Ranking antibody variants against a DUF2283 protein

Our target is a DUF2283 domain-containing protein from Pseudomonadota, possibly just one domain of it. The site is a stretch of strands and adjoining loops, where acidic side chains lie alongside hydrophobic ones.

Here is the target sequence: MKITYDDQDDILHIEFSKEPIIKDVSHGWNVNIGFGTKGIVEITILEAKAGGYWPLENAKELLLLAA

And here is our starting binder, an antibody Fv: VH: EVQLVQSGAEVKKPGESLKISCKGSGDSEVNFNTGWVRQMPGKGLEWMGLIYEDDGATEYSPSFQGQVTISADKSITTAYLQWSSLKASDTAMYYCARSLGRPNLDLYSWGQGTLVTVSS VL: DIVMTQTPLSSPVTLGQPASISCRSSQSLLNSDGKILLSWLQQRPGQPPRLLIYEASNRNSGVPDRFSGSGAGTDFTLKISRVEAEDVGVYYCMQTVQFPLTFGGGTKVEIK

The predicted pose of the binder on its target:
């Protein structure tokens, strides 16, 4: 699992695998979840700190989605 | 916040080519979609098309299909709008706008606009 | 193509009074996930557009709560509960349910 936070743009990107993404699911304009054949491949959140998802100790719900 | 910076204003003559750019900030591993919107002087907004950064696929409005080319270089987070032969009727403001992921087409971030003037 | 029709074309408003902008689509904007893919954009004079409302009724980040969106099917409304000087500009509805994406013709809000 690779976690990248871009503090200039407030973008949280969580990569769970390198599999090809075969389906995206969006929640509003700012959250996108990419799925592969085995499950979640990545999560991208725009305005992550502003929305309370960063730092990750504030984003327990995201970690549960990945489990 | 995500920032989009467009190339500067252009003054061109009919028949000339032009390529304008839209550079986004952000990690190149994030897959954005970049759309282009025309606003003719004193008029409303017209959607021209978009490009998906993940695989380079494009969608064009029928009104602009064959009239412009939309392209991108995702390694530098830059999208382009290109004419092979400008017409005076191409005089307008051109905006780029960005959405996140494949199904989401909400244009949450906009460039500052590029004014293109085509006159003899 | 989905035709988006806005009324009124111009809405002169006294400061502090409400404004109401209508948008009608030529077909339903409901997608297969049950979401209404209608957005409202604000374009202040000399500025690019900005996203105000997504999915018919959700305010974008940083948008004051005096802005509200409502509607379903083919009839949609943007309301400004108390117009402020900074609300002057042109407002556009936009559908994102199918290509080509299409805008309404715009409604100019101005102070009288």
């Amino acid at each position: 699992m690779k976690i990248t936070y871009d503090d200039q743009d407030d973008i949280l990107h969580i990569e769970f695998s390198k599999e090809p993404i075969i389906k995206d699911v969006s929640h509003g304009w700012n959250v996108n979840i990419g799925f592969g054949t085995k499950g979640i491949v990545e999560i991208t959140i725009l305005e992550a700190k502003a929305g309370g998802y960063w730092p990750l100790e504030n984003a327990k719900e995201l970690l549960l989605l990945a489990a | 916040e995500v920032q989009l910076v467009q190339s500067g204003a252009e003054v061109k003559k009919p028949g000339e080519s032009l390529k304008i750019s839209c550079k986004g900030s952000g990690d190149s591993e994030v897959n954005f979609n970049t759309g282009w919107v025309r606003q003719m002087p004193g008029k409303g907004l017209e959607w021209m098309g978009l490009i998906y950064e993940d695989d380079g696929a494009t969608e064009y409005s029928p009104s602009f299909q064959g009239q412009v080319t939309i392209s991108a270089d995702k390694s530098i987070t830059t999208a382009y709008l290109q004419w092979s032969s400008l017409k005076a009727s191409d005089t307008a403001m051109y905006y780029c706008a960005r959405s996140l992921g494949r199904p989401n087409l909400d244009l949450y971030s906009w460039g500052q606009g590029t004014l293109v003037t085509v006159s003899s | 193509d989905i035709v988006m029709t806005q009324t009124p074309l111009s809405s002169p408003v006294t400061l502090g009074q409400p404004a109401s902008i209508s948008c009608r689509s030529s077909q339903s904007l409901l997608n297969s996930d049950g979401k209404i893919l209608l957005s409202w954009l604000q374009q202040r004079p000399g500025q690019p557009p900005r996203l105000l409302i997504y999915e018919a009724s959700n305010r974008n980040s940083g948008v004051p709560d005096r802005f509200s969106g409502s509607g379903a099917g083919t009839d949609f409304t943007l309301k400004i509960s108390r117009v402020e000087a900074e609300d002057v500009g042109v407002y556009y509805c936009m559908q994102t349910v199918q290509f080509p994406l299409t805008f309404g013709g715009g409604t100019k809000v101005e102070i009288k």

Every structure and binding change we discuss is a computational prediction, not an experimental observation. Numbering runs sequentially along each chain. Binder residues are labelled heavy or light, and all others belong to the target.

We begin by trying heavy Tyr108 to Met, and predicted binding drops. The tyrosine, in CDR-H3, rests against target Trp29 and Leu46. A flexible methionine may replace that broad ring poorly, but the variant cannot be placed reliably on the target, so its contacts are unknown. We keep the tyrosine.

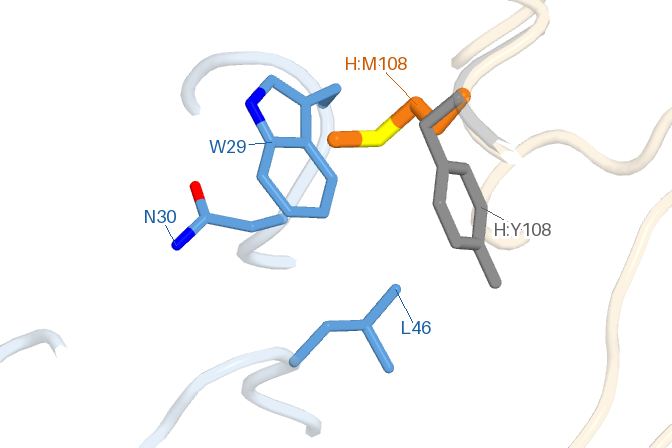
Heavy Tyr108 to Met is overlaid on the earlier pose, with the old side chain gray, the new one orange, and target Trp29, Asn30 and Leu46 blue. These views use one predicted model apiece and draw its polar contacts as dashes; the discussion ignores those that don't recur across predictions.

Next is heavy Asn31 to Arg, predicted to be a better binder than the start. In CDR-H1, the asparagine only grazes target Glu42. Arginine lies against Ile21 and Glu42 and forms salt bridges with Asp24 and Glu42. Its reach and positive charge seem to suit this acidic patch, even though heavy Arg102 loses its backbone hydrogen bond to Asp24. We carry the mutation forward.

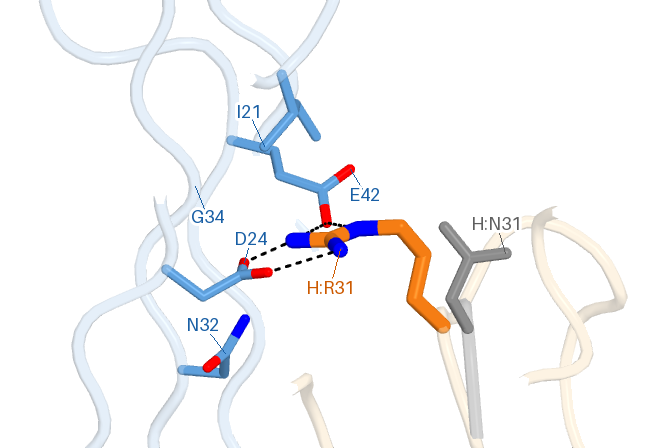
Heavy Asn31 to Arg is shown with target Ile21, Asp24, Asn32 and Glu42.

Carrying heavy Glu29 to Asp and heavy Tyr108 to Arg, the binder is expected to bind worse than the best design so far. The shorter acid in CDR-H1 escapes the like charge of target Glu15 and just brushes His13. The arginine still meets Trp29 and adds a salt bridge to Glu47, but gives up Leu46, while light Leu51 and light Asn60 lose their packing against Trp29. That lost packing may outweigh the new charge pair, though we cannot separate the mutations. Neither stays.

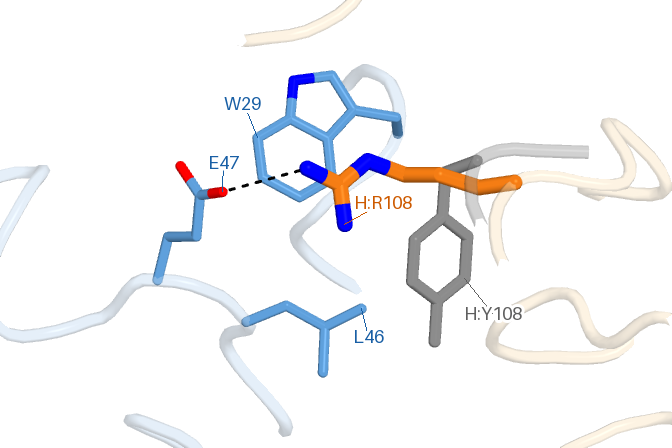
Heavy Tyr108 to Arg is shown with target Trp29, Leu46 and Glu47.

We try heavy Arg31 to Lys, and modelled binding drops. Lysine keeps the contact with target Ile21 and the salt bridge to Asp24, but lets go of Glu42. Charge alone is apparently not enough, perhaps because arginine's wide guanidinium group can engage more partners at once. Arginine remains.

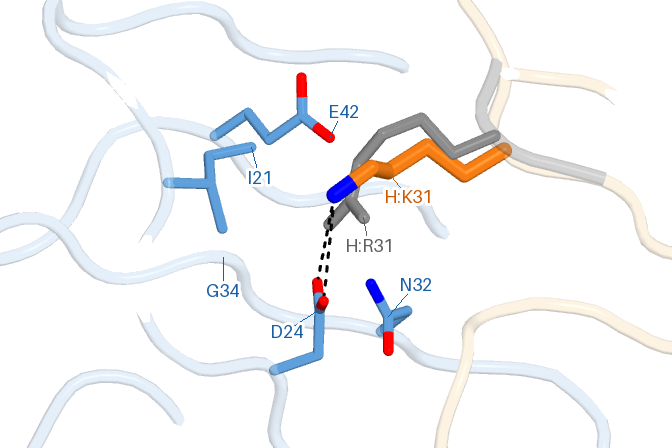
Heavy Arg31 to Lys appears beside target Ile21, Asp24, Asn32 and Glu42.

The next step pairs heavy Glu29 to Lys with heavy Pro103 to Ser, and the prediction is a better binder than the best design so far. The lysine trades one like-charge neighbour, target Glu15, for another, Lys2. In CDR-H3, the proline simply leans on Asp24 and Val25, whereas serine hydrogen-bonds with Asp24 and Ser26, involving both side chains and backbone. Heavy Arg102 regains its bond to Asp24, and heavy Arg31 gains one to Asn32. This polar network plausibly explains the gain, but the mutations arrive together, so neither earns sole credit. We keep both.

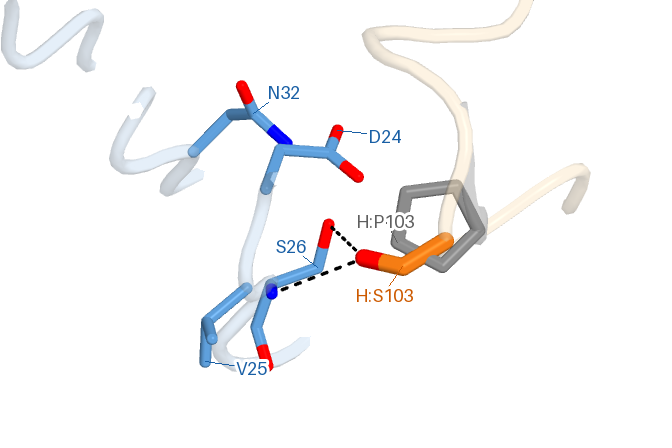
Heavy Pro103 to Ser is shown with target Asp24, Val25, Ser26 and Asn32.

With heavy Gly101 to Tyr, the binder is predicted to bind far worse. This CDR-H3 glycine hardly meets target Asp24 and Asn32. Tyrosine presses against Asp24, while heavy Arg31 loses its links to both residues and heavy Leu100 comes off Thr44. The ring seems to crowd out its neighbours, so we keep glycine.

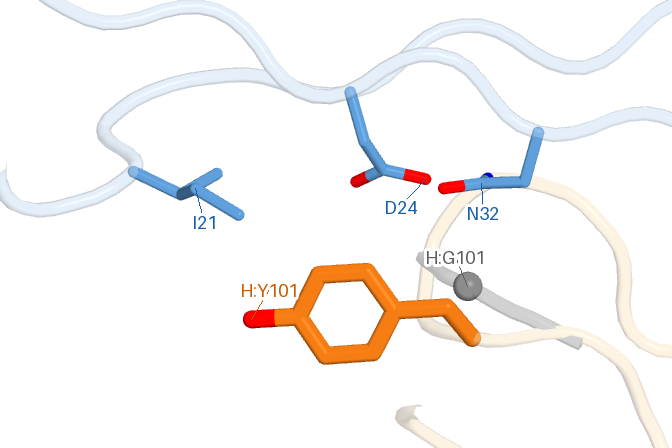
Heavy Gly101 to Tyr appears beside target Ile21, Asp24 and Asn32.

We try heavy Phe32 to Thr together with heavy Tyr108 to Leu, and computed binding drops sharply. The CDR-H1 phenylalanine covers target Ile11 and Leu46, whereas threonine makes no lasting contact. Leucine only skims Trp29 and Leu46, where the tyrosine sits firmly. Removing both rings probably leaves this hydrophobic surface poorly covered, though we cannot apportion the loss. Both mutations are set aside.

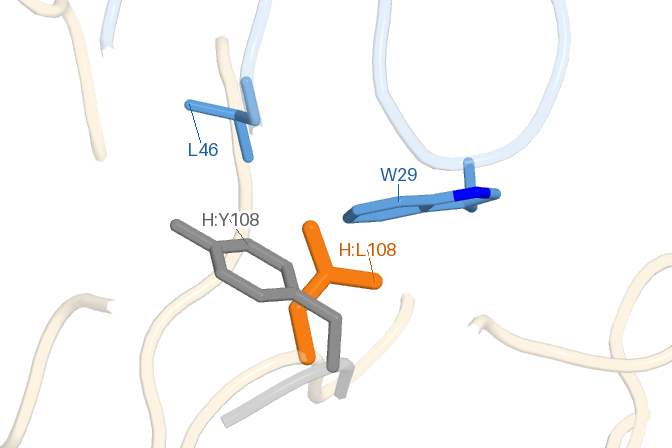
Heavy Tyr108 to Leu is shown with target Trp29 and Leu46.

Now comes heavy Ser103 to Thr, predicted to be a far poorer binder than the best design so far. Threonine holds on to target Asp24, but the hydrogen bonds to Ser26 disappear, as does the bond from heavy Arg31 to Asn32. The added methyl group may keep the hydroxyl from turning toward Ser26. Serine stays.

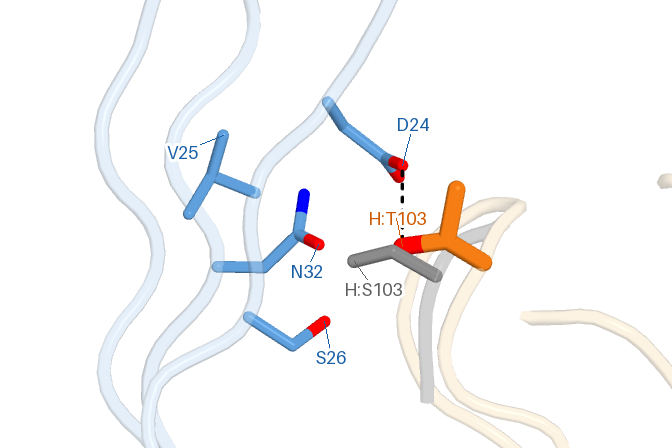
Heavy Ser103 to Thr appears beside target Asp24, Val25, Ser26 and Asn32.

Carrying heavy Gly101 to Lys, the binder is expected to bind far worse. Unlike glycine, lysine settles against target Asn32 and forms a salt bridge with Glu42. But heavy Arg31 loses Ile21 and Asp24, and heavy Gly26 loses its backbone bond to Asp9. Both replacements for this glycine pull heavy Arg31 off Asp24, which suggests that the position must leave room. We again keep glycine.

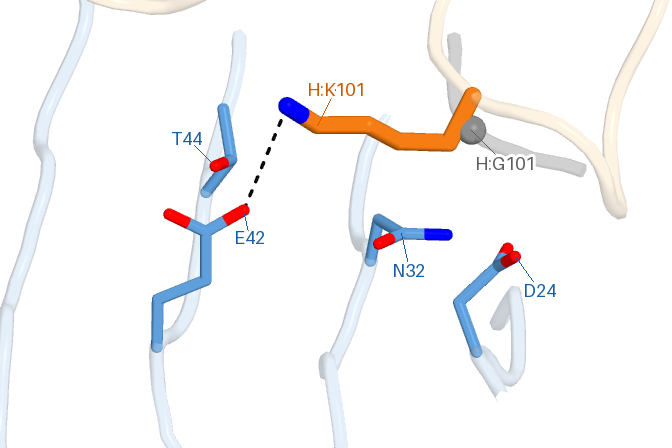
Heavy Gly101 to Lys is shown with target Asp24, Asn32, Glu42 and Thr44.

We try heavy Ser103 to Tyr, and predicted binding falls steeply. Tyrosine still touches target Asp24, but makes none of serine's hydrogen bonds to Asp24 or Ser26. As with threonine, having a hydroxyl seems to matter less than placing it precisely. We stay with serine.

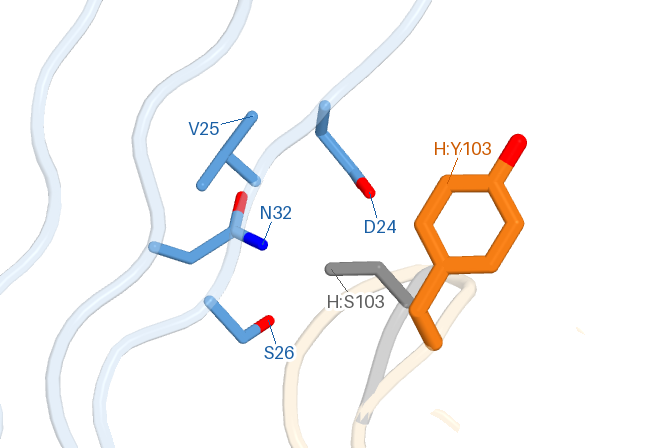
Heavy Ser103 to Tyr appears beside target Asp24, Val25, Ser26 and Asn32.

Heavy Asn104 to Pro gives a poorer predicted binder than the best design so far. The CDR-H3 asparagine hydrogen-bonds to the backbone of target Gly28. Proline cannot donate that bond and rests on Ser26. Next door, heavy Ser103 gains a backbone bond to Ser26 but loses its hold on Asp24, so the rigid ring may be reshaping the loop. Asparagine stays.

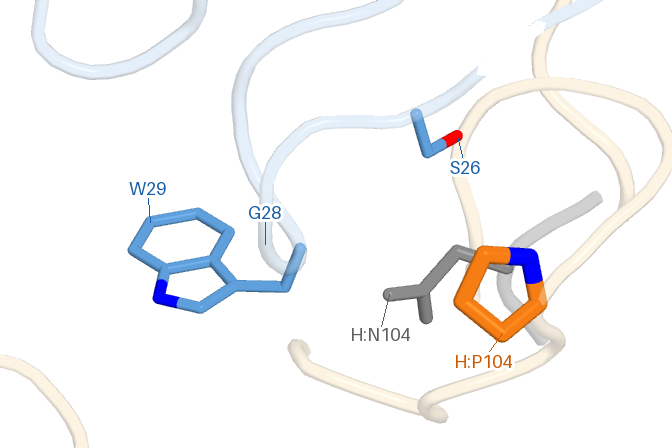
Heavy Asn104 to Pro is shown with target Ser26, Gly28 and Trp29.

With heavy Asp106 to Ile, the binder is computed to bind better than the best design so far. The aspartate, also in CDR-H3, scarcely reaches target Trp29, while isoleucine fits against both Gly28 and Trp29. Light Glu55 also gains a hydrogen bond to the Gly28 backbone. A nonpolar side chain probably suits the tryptophan better than a charge does, enough to offset losses that include the salt bridge from heavy Arg31 to Glu42. We carry isoleucine forward.

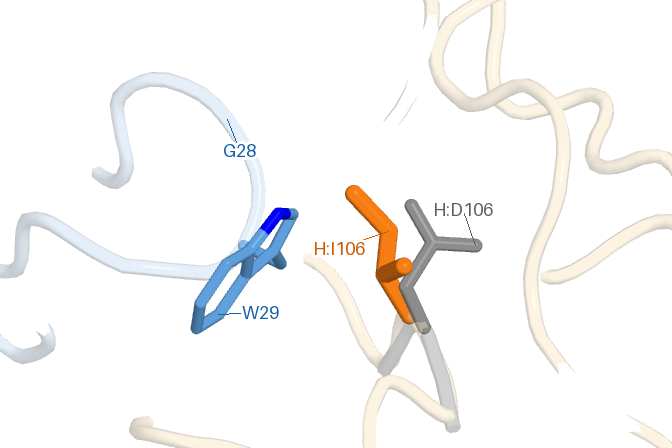
Heavy Asp106 to Ile appears beside target Gly28 and Trp29.

We try heavy Arg31 to Tyr, and modelled binding drops. Arginine here touches target Ile21, pairs with Asp24 and hydrogen-bonds to Asn32, whereas tyrosine finds no stable partner. Taken with asparagine and lysine, this points to a need for length, positive charge and a broad hydrogen-bonding tip together. We keep arginine.

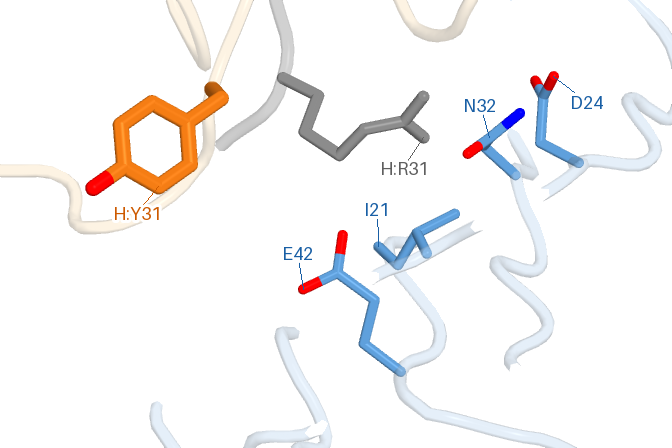
Heavy Arg31 to Tyr is shown with target Ile21, Asp24, Asn32 and Glu42.

Light Tyr54 to Leu is predicted to be on par with the best design so far. At this framework position, either side chain lies against target Gly28 and Trp29, so an aromatic ring seems dispensable. The hydrogen bonds from light Glu55 to Gly28 and from light Ser61 to Glu47 vanish without evident cost. With no gain, tyrosine stays.

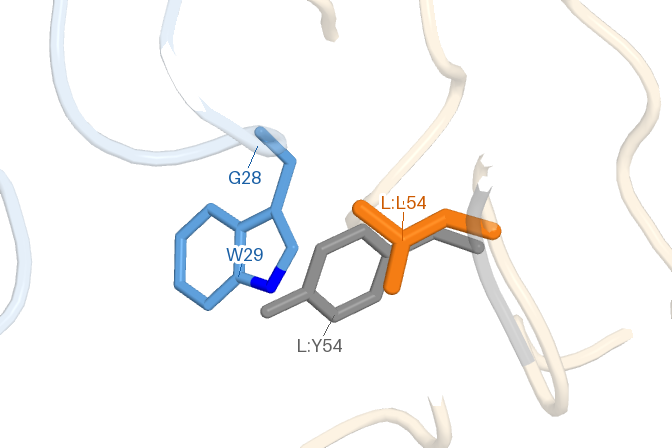
Light Tyr54 to Leu appears beside target Gly28 and Trp29.

Carrying heavy Phe32 to Val, the binder is expected to bind much like the best design so far. Phenylalanine touches target Leu46, while valine has no persistent contact. Changes elsewhere run both ways, with heavy Arg31 regaining Glu42 but losing Asn32, and the contacts do not clearly explain the tie. It hints that the earlier loss of both rings owes more of its cost to heavy Tyr108, although that step uses threonine in a different background. We keep phenylalanine.

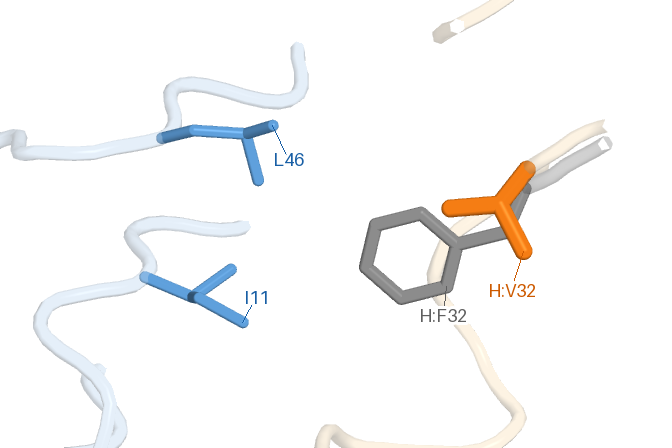
Heavy Phe32 to Val is shown with target Ile11 and Leu46.

The best design overall carries heavy Glu29 to Lys, heavy Asn31 to Arg, heavy Pro103 to Ser and heavy Asp106 to Ile. It is predicted to bind far better than the start, and its interface is modelled with confidence.

Here is its sequence: VH: EVQLVQSGAEVKKPGESLKISCKGSGDSKVRFNTGWVRQMPGKGLEWMGLIYEDDGATEYSPSFQGQVTISADKSITTAYLQWSSLKASDTAMYYCARSLGRSNLILYSWGQGTLVTVSS VL: DIVMTQTPLSSPVTLGQPASISCRSSQSLLNSDGKILLSWLQQRPGQPPRLLIYEASNRNSGVPDRFSGSGAGTDFTLKISRVEAEDVGVYYCMQTVQFPLTFGGGTKVEIK

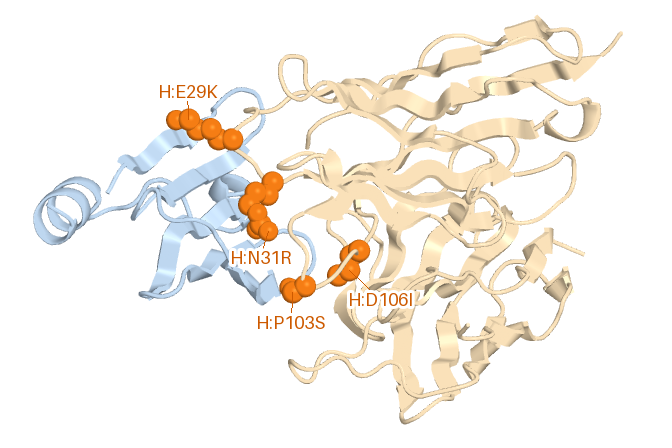
The whole complex is shown with the target pale blue, the binder pale orange, and the side chains that differ from the start as orange spheres.

So what does this target want? Around target Trp29 and Leu46, the predictions favor hydrophobic cover, with an aromatic ring at heavy 108 and a nonpolar side chain such as isoleucine at heavy 106. Heavy Leu100 and light Leu51 share that surface, though neither is varied here. Around target Asp24 and Ser26, they favor precisely placed polar groups: arginine at heavy 31, serine at heavy 103, and asparagine at heavy 104 reaching the Gly28 backbone.

There is some freedom at light 54, which accepts leucine, and at heavy 32, which accepts valine. The predictions argue against large side chains in place of heavy Gly101, bulkier substitutes for heavy Ser103, proline at heavy 104, and any new salt bridge that comes at the price of established contacts.